# Designing a minibinder against the antitoxin HigA

The target is the bacterial antitoxin HigA.

Target sequence: MDDLDKYHEEQMAKDPEYAAAYRALQPEYDIIDALITARAEGNLTQRELAERCGMRQSALARIESGNANPTLKTLKQLAEGMGKELRISFV

Starting binder sequence: SERIRRLRELIEELERLIEEMKRLFEEAEEEEREEEAGPRLEEVMERMREIMAEIVELAEGSEEGFAIVEEFVEKYINKGFGFQYLFMFYRRR

Backbone model:
Amino acid sequence: MDDLDKYHEEQMAKDPEYAAAYRALQPEYDIIDALITARAEGNLTQRELAERCGMRQSALARIESGNANPTLKTLKQLAEGMGKELRISFV
Amino acid sequence: SERIRRLRELIEELERLIEEMKRLFEEAEEEEREEEAGPRLEEVMERMREIMAEIVELAEGSEEGFAIVEEFVEKYINKGFGFQYLFMFYRRR
């Protein structure tokens, strides 16, 4: 864990291509991580959350595995199903 | 070494689970198979997360271990970010 953090920080500082690609991918992975975390905090299975949202369990699984990009509408539905507030910022 | 052998074994298991996940997604395209495929999909994804966490732990402090992990991740992610992809999944557990 610490070695990976150090490697990441070094590459961000010294390799512009690494930094650009990481920044391009980061928002997608932040969304997936936040989704999985929020669902787990609510003690919801993929099936239970998908049912609340009126979506197929496989569709949620595709999002959580990085095999589909959710639309903003889908993110709103997921947040509502988990009883969470969706907040987005540009930094 | 024992550490590297275990790391390679975990990577092989992860590859098998990735193939199973892909097959399960294809099966779930059919409505009559959705309910059967869904629970197995969740189980496979949970096992994959467990394996990735162990891979990161075993690669810690090992230049050879990091190289093995990077090689694996390049197969499944466009190149340049192998360690970081695994890292991003595990930083947030």
């Amino acid at each position: 864990m610490d070695d990976l953090d150090k490697y990441h920080e070094e590459q961000m500082a010294k390799d512009p291509e690494y930094a650009a690609a990481y920044r391009a991918l980061q928002p997608e992975y932040d969304i997936i991580d936040a989704l999985i975390t929020a669902r787990a905090e609510g003690n919801l299975t993929q099936r239970e959350l998908a049912e609340r949202c009126g979506m197929r369990q496989s569709a949620l699984a595709r999002i959580e595995s990085g095999n589909a990009n959710p639309t903003l509408k889908t993110l709103k539905q997921l947040a509502e199903g988990m009883g969470k507030e969706l907040r987005i910022s540009f930094v | 070494s024992e550490r590297i052998r275990r790391l390679r074994e975990l990577i092989e298991e992860l590859e098998r689970l990735i193939e199973e996940m892909k097959r399960l997604f294809e099966e779930a395209e059919e409505e009559e198979r959705e309910e059967e495929a869904g629970p197995r999909l969740e189980e496979v994804m949970e096992r994959m997360r467990e394996i990735m966490a162990e891979i990161v732990e075993l690669a810690e402090g090992s230049e050879e271990g990091f190289a093995i992990v990077e090689e694996f991740v390049e197969k499944y992610i466009n190149k340049g970010f192998g360690f970081q992809y695994l890292f991003m999944f595990y930083r947030r557990r």

All structures and binding outcomes here are computer predictions, not measurements.

## Gln84→Lys/Arg91→Thr

What happens when the binder takes Gln84→Lys in helix 4 and Arg91→Thr in its tail? Affinity is expected to stay about level. Gln84 only grazes the target's Tyr18 and Tyr22, whereas lysine rests against Leu25. Threonine gives up the arginine's salt bridge to target Asp5. The gain and loss may cancel, or neither may matter much. The starting design remains the baseline, the best design so far.

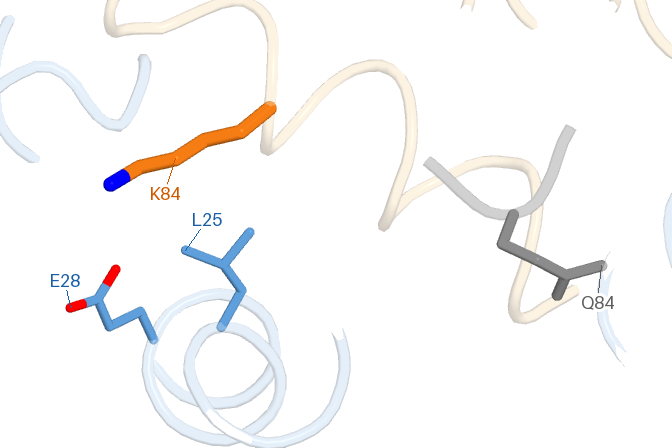
Gln84→Lys near target Leu25 and Glu28, with the old binder overlaid on the new pose, the old side chain gray, the new one orange and target residues blue. The close-ups each come from a single predicted structure, whose polar contacts are dashed; the discussion ignores those that don't recur across predictions.

## Glu60→Ala/Phe81→Tyr

How does the binder respond to Glu60→Ala in a loop and Phe81→Tyr in helix 4? Little change in affinity is expected, so the baseline stands. Glu60 hydrogen-bonds to the backbone of the target's first three residues but brings a negative charge close to Asp3. Alanine removes both the bonds and the repulsion, perhaps an even trade. Tyr81 reaches target Asn67, where phenylalanine had no lasting partner.

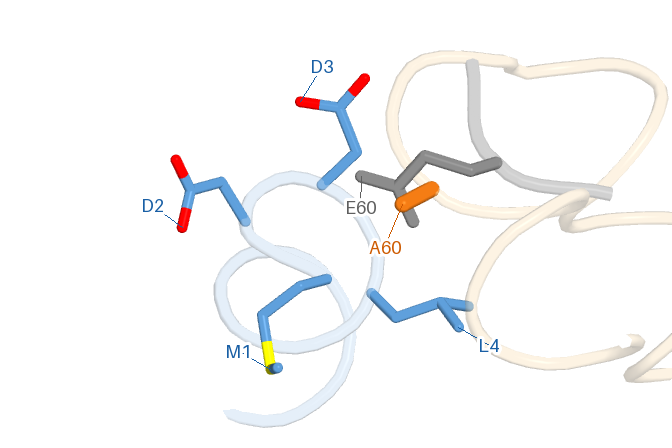
Glu60→Ala beside target Met1, Asp2, Asp3 and Leu4.

## Phe81→Val/Phe89→Asn

What comes of two changes in helix 4, Phe81→Val/Phe89→Asn? The pair is expected to enhance affinity and becomes the baseline. Neither phenylalanine engages the target consistently. Val81 settles against the target's Ala21 and Tyr22, while Asn89 just brushes Asp33. A compact hydrophobic group may fit this helical surface better than a ring, though the two changes share the credit.

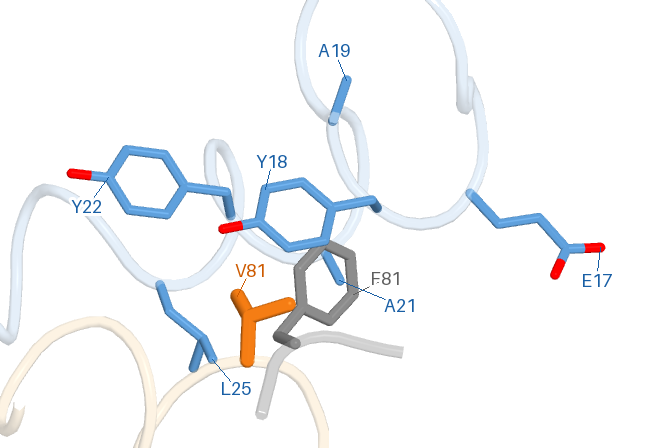
Phe81→Val with target Glu17, Tyr18, Ala19, Ala21, Tyr22 and Leu25.

## Tyr85→Glu/Arg91→Leu

Where does Tyr85→Glu in helix 4, with Arg91→Leu in the tail, take the binder? It is expected to reduce affinity, and both changes are dropped. Tyr85 lies against the target's Tyr22 and Tyr29 and hydrogen-bonds to Asp30; glutamate keeps only Tyr29. Leucine forfeits the arginine's salt bridge, by now with target Asp2. Since threonine at 91 was tolerated, suspicion falls more on placing an acid near an already acidic surface.

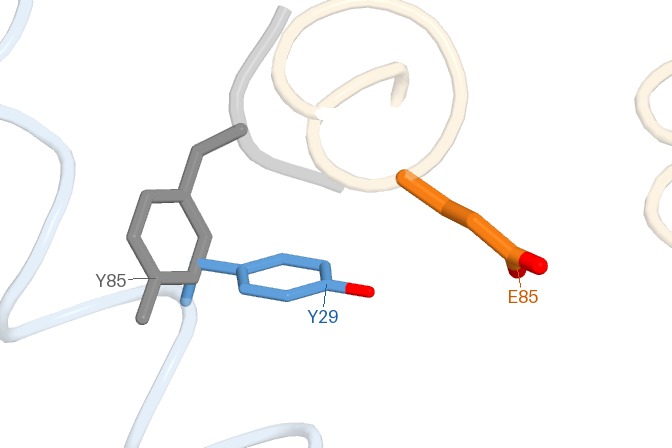
Tyr85→Glu beside target Tyr29, with the old binder overlaid on the new pose.

## Phe66→Met/Tyr85→Gln

And what of Phe66→Met in helix 3 together with Tyr85→Gln? Enhanced affinity is expected, making this the new baseline. Gln85 retains both target tyrosines and trades the Asp30 hydrogen bond for one to the backbone of Tyr22. Unlike glutamate, it is neutral and can donate such a bond, which may explain the contrast. Met66 keeps target Asp3 but loses Leu4 and Tyr7, so any benefit there is not evident from its contacts.

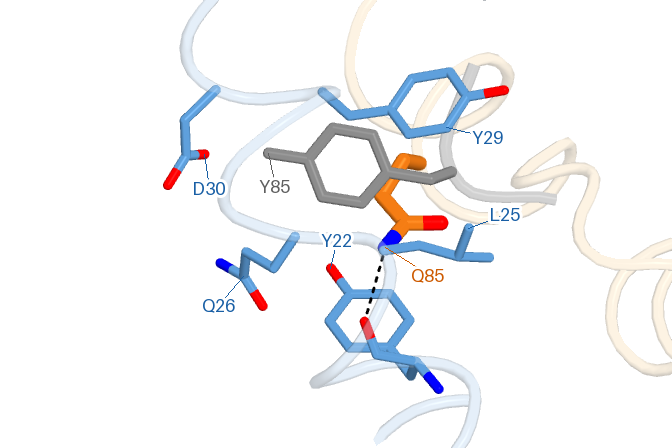
Tyr85→Gln among target Tyr22, Leu25, Gln26, Tyr29 and Asp30.

## Ala28→Leu/Leu41→Met

How do Ala28→Leu in helix 1 and Leu41→Met in helix 2 fare? They are expected to reduce affinity and are set aside. Leu28 presses on target Ser58, which alanine only skimmed, while Met41 loses the leucine's contact with that serine. The binder's Glu34 also loses its hydrogen bonds to Ser58. Added bulk may be disturbing a well-placed polar group.

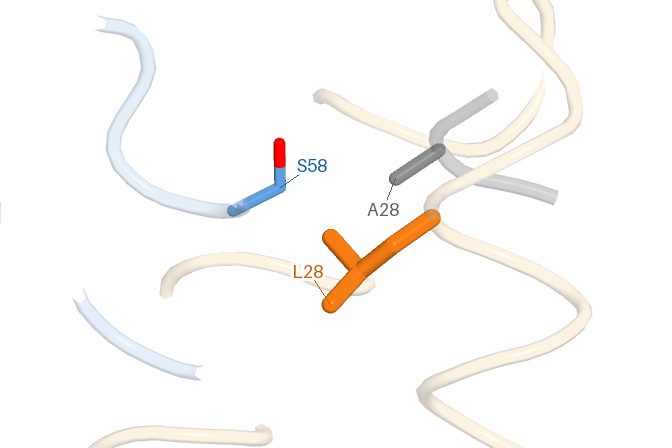
Ala28→Leu next to target Ser58.

## Gln84→Val/Met88→Arg

What follows from Gln84→Val/Met88→Arg, a turn apart on helix 4? This variant is expected to enhance affinity and takes over as the baseline. Met88 makes only glancing contacts, but arginine lies along the target's Leu4 and His8 and forms a salt bridge with Asp5. Its long stem and positive tip plausibly suit this mixed hydrophobic and acidic patch. Val84 exchanges the glutamine's contacts with Leu4, His8 and Tyr22 for target Tyr7, and may also contribute.

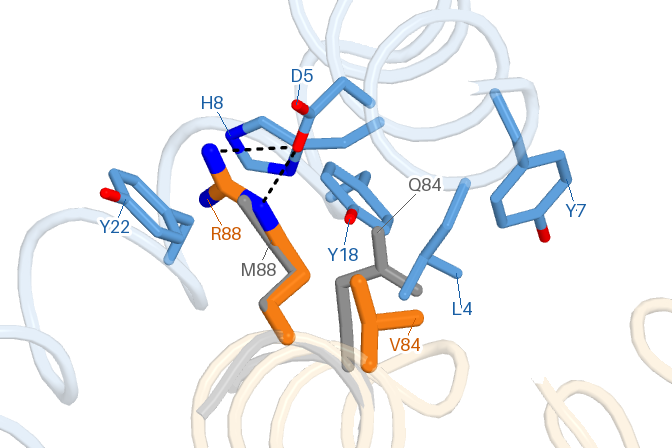
Gln84→Val/Met88→Arg with target Leu4, Asp5, Tyr7, His8, Tyr18 and Tyr22.

## Glu31→Arg/Glu70→Tyr

What if the binder takes Glu31→Arg in helix 2 and Glu70→Tyr in helix 3? A large reduction in affinity is expected, and the baseline is kept. Arg31 loses the glutamate's faint contact with target Arg56, and a positive charge may be unwelcome there. Tyr70 preserves the contact with target Tyr7 and adds a hydrogen bond to the backbone of Asp3. These contacts do not explain so large a drop.

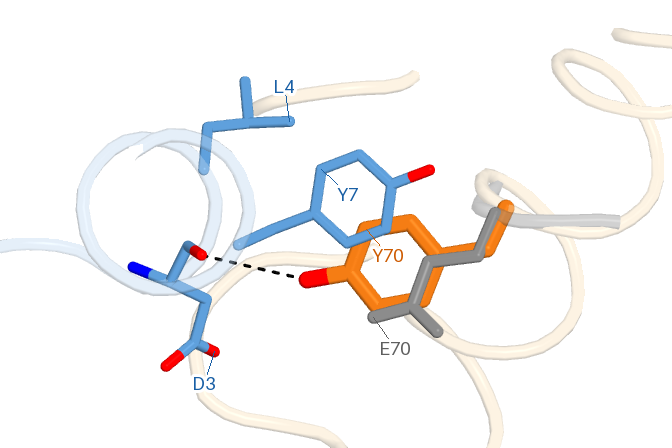
Glu70→Tyr near target Asp3, Leu4 and Tyr7.

## Glu60→Asn

What does the loop change Glu60→Asn do alone? It is expected to enhance affinity and joins the baseline. Glutamate sits near two like charges, the target's Asp2 and Asp3. Asparagine removes that conflict while still touching Asp2 and hydrogen-bonding to the backbone of Asp3. Alanine shed the charge too but lost the bond, so the advantage probably lies in being both neutral and able to bond.

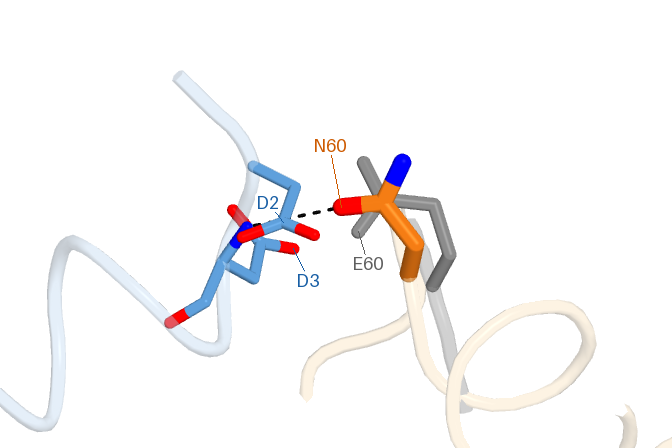
Glu60→Asn beside target Asp2 and Asp3.

## Gly61→Ala/Phe87→Ile

How does Gly61→Ala in the same loop play out with Phe87→Ile in helix 4? The pair is expected to reduce affinity sharply and is discarded. Ile87 makes firmer contact with target Leu4 than phenylalanine does, but Ala61 loses the glycine's backbone hydrogen bond to Asp3. Glycine can adopt backbone angles that alanine disfavors, and the loop may need them. The binder's Glu42 also loses its salt bridge to target Arg39.

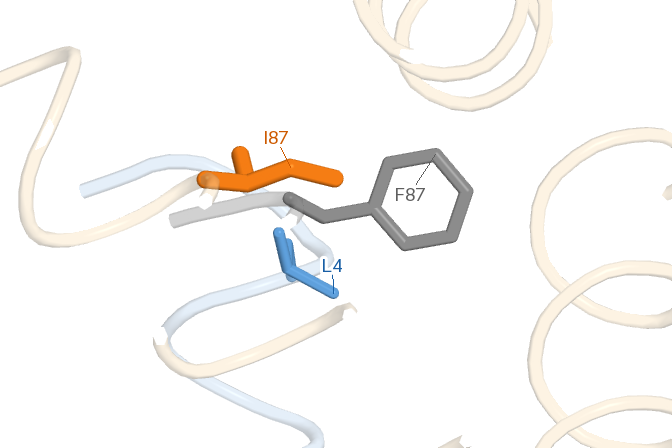
Phe87→Ile next to target Leu4.

## Gly82→Pro/Gln85→Ile

What is the effect of Gly82→Pro/Gln85→Ile in helix 4? Together they are expected to enhance affinity, and both are carried forward. Gly82 hardly reaches target Tyr29, whereas proline sits against it and Leu25. Ile85 gives up the glutamine's hydrogen bonds to target Tyr22 and its contact with Gln26, and nestles among Tyr22, Leu25 and Tyr29. Binder Asn78 and Val81 close on Leu25 too, suggesting that this surface rewards nonpolar coverage.

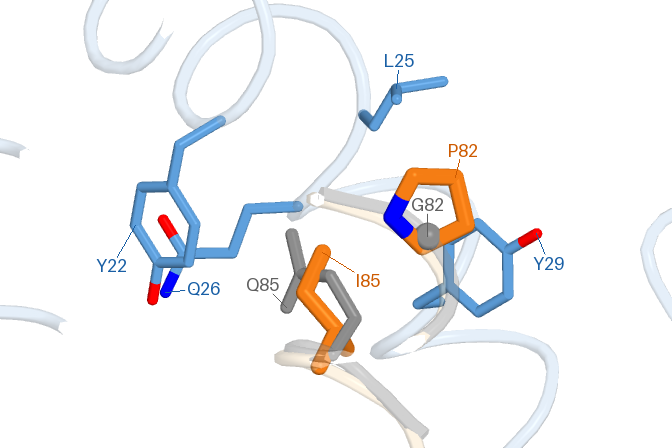
Gly82→Pro/Gln85→Ile against target Tyr22, Leu25, Gln26 and Tyr29.

## Met21→Ala/Met66→Ala

What results from Met21→Ala in helix 1 and Met66→Ala in helix 3? Affinity is expected to be greatly reduced, so both methionines stay. Ala21 no longer reaches target Ser65. Ala66 keeps target Asp3 and adds Leu4, but the whole binder shifts, breaking its hydrogen bonds from Gly38 to target Gln57 and from Asn60 to Asp3. The methionines may provide bulk that holds the binder in position.

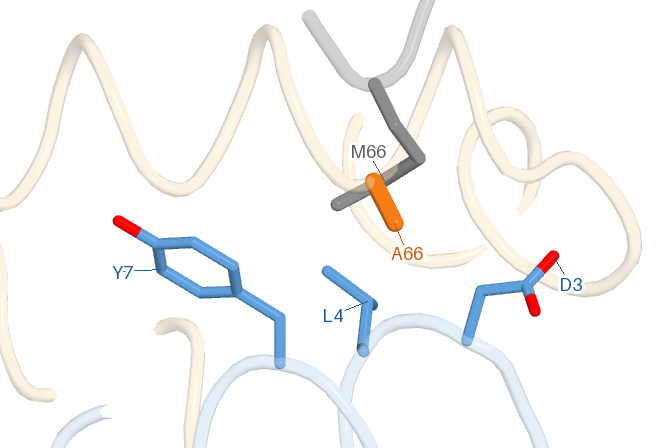
Met66→Ala with target Asp3, Leu4 and Tyr7.

## Phe25→Leu/Asn60→Ile

How about Phe25→Leu in helix 1 with Asn60→Ile in the loop? This variant is expected to reduce affinity substantially and is not kept. Phe25 spans the target's Ala61, Arg62 and Ser65, while leucine holds only Arg62. Ile60 touches target Asp3 and Leu4, but its side chain cannot hydrogen-bond, and the bonds from binder positions 60 and 61 to Asp3 disappear. Either loss could be responsible.

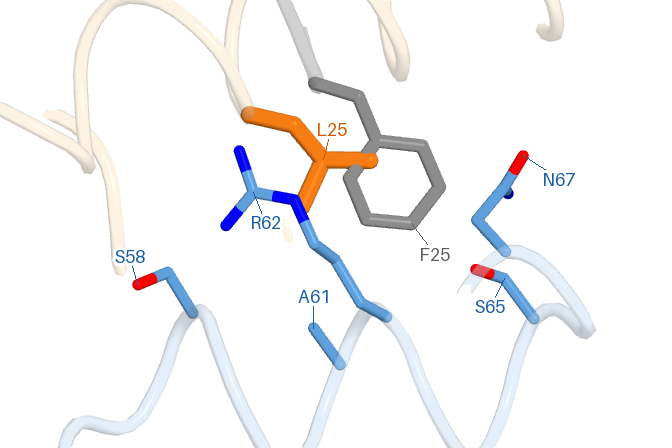
Phe25→Leu among target Ser58, Ala61, Arg62, Ser65 and Asn67.

## Asn60→Gln/Arg88→Met

What do Asn60→Gln in the loop and Arg88→Met in helix 4 bring? Greatly reduced affinity is expected, leaving the baseline intact. Gln60 preserves the hydrogen bond to target Asp3. Met88 still touches target His8 but loses the hydrogen bond to it, the Leu4 contact and the Asp5 salt bridge. That points to the arginine, in line with its earlier arrival, although the longer side chain at 60 could also be costly.

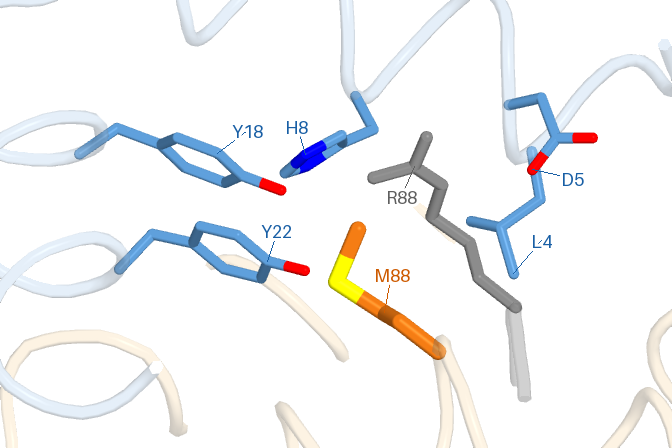
Arg88→Met with target Leu4, Asp5, His8, Tyr18 and Tyr22.

## Glu34→Leu/Ile85→Lys

How is the binder affected by Glu34→Leu in helix 2 and Ile85→Lys in helix 4? A steep reduction in affinity is expected, and neither change is retained. Glu34 forms a salt bridge with target Arg56 and hydrogen bonds to Gln57 and Ser58; leucine merely leans on Ser58. Lys85 gains salt bridges to target Asp30 and Asp33 but abandons Tyr22 and Leu25. The new charge pairs apparently cannot offset the combined losses.

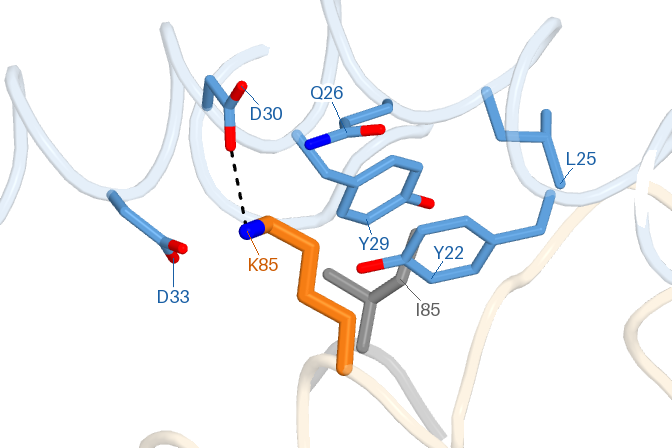
Ile85→Lys near target Tyr22, Leu25, Gln26, Tyr29, Asp30 and Asp33.

## Met45→Gln

What difference does Met45→Gln make in helix 2? Affinity is expected to be essentially unchanged, and methionine stays. It lies across the target's Ala61, Glu64 and Ser65. Glutamine keeps only Ala61 of these but hydrogen-bonds to that residue's backbone and to Gln46. Here polar bonds seem able to stand in for packing.

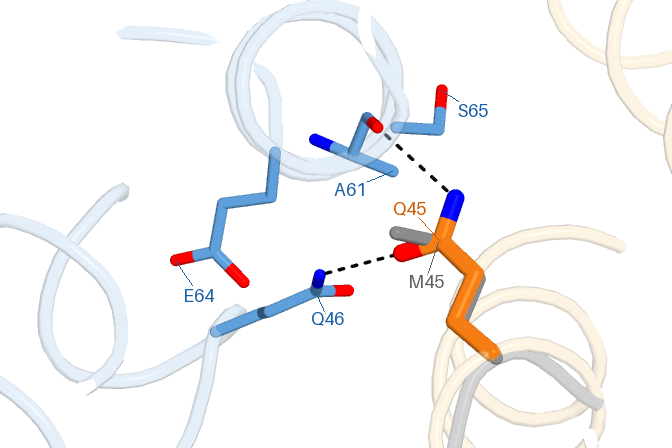
Met45→Gln among target Gln46, Ala61, Glu64 and Ser65.

## Asn78→Ser

What does Asn78→Ser do in the loop before helix 4? It is expected to reduce affinity, so asparagine remains. Asn78 rests on target Leu25, while the shorter serine only grazes Leu25 and Ala21. Even a polar residue can contribute through its reach, and serine probably leaves this hydrophobic patch less covered.

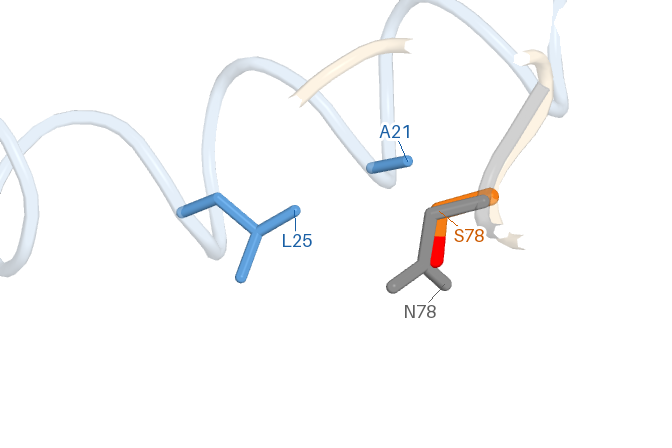
Asn78→Ser beside target Ala21 and Leu25.

## Val81→Ile

What comes of one extra carbon in helix 4, through Val81→Ile? Reduced affinity is expected, and valine is kept. Both side chains contact the target's Tyr18, Ala21, Tyr22 and Leu25, so the contacts alone give no explanation. A tight space is one possibility, consistent with phenylalanine and tyrosine never settling into this site.

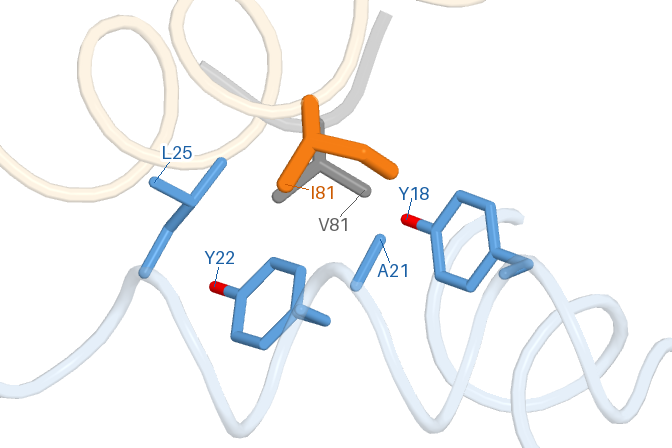
Val81→Ile against target Tyr18, Ala21, Tyr22 and Leu25.

## The best design and what HigA favors

The best design is the baseline reached with Gly82→Pro/Gln85→Ile. It has a confidently predicted interface and is expected to have much higher affinity than the start. Altogether it carries Glu60→Asn/Phe66→Met/Phe81→Val/Gly82→Pro/Gln84→Val/Tyr85→Ile/Met88→Arg/Phe89→Asn.

Final binder sequence: SERIRRLRELIEELERLIEEMKRLFEEAEEEEREEEAGPRLEEVMERMREIMAEIVELANGSEEGMAIVEEFVEKYINKGVPFVILFRNYRRR

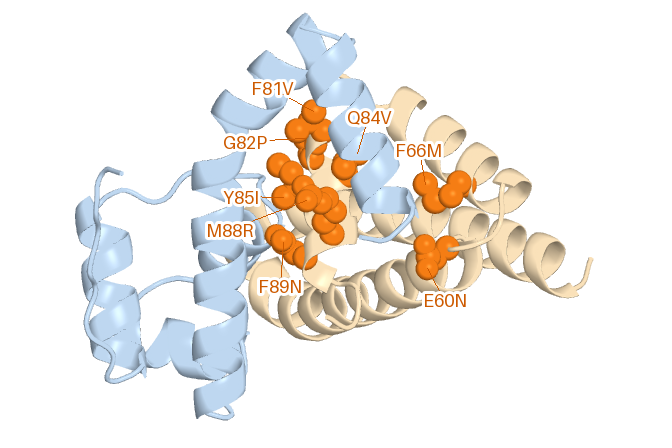
The final complex, with the target pale blue, the binder pale orange and side chains that differ from the start as orange spheres.

On the target's Tyr18, Ala21, Tyr22, Leu25 and Tyr29, the predictions favor compact nonpolar binder residues: Val81, Pro82 and Ile85, with Asn78 covering the edge. They disfavor enlarging 81 or shortening 78, and both variants with a charge at 85 fared worse.

At the target's acidic N-terminus, they favor a short, neutral hydrogen-bonding side chain at binder position 60, glycine at 61, and arginine at 88 to pair with Asp5.

Along the target's stretch from Arg56 to Ser65, they favor keeping the binder's Met21, aromatic Phe25, small Ala28 and acidic Glu34, while position 45 accepts methionine or glutamine. Most of these preferences come from paired changes, so individual roles remain inferences. Overall, the predictions argue against adding a contact at the expense of established hydrogen bonds or close hydrophobic fit.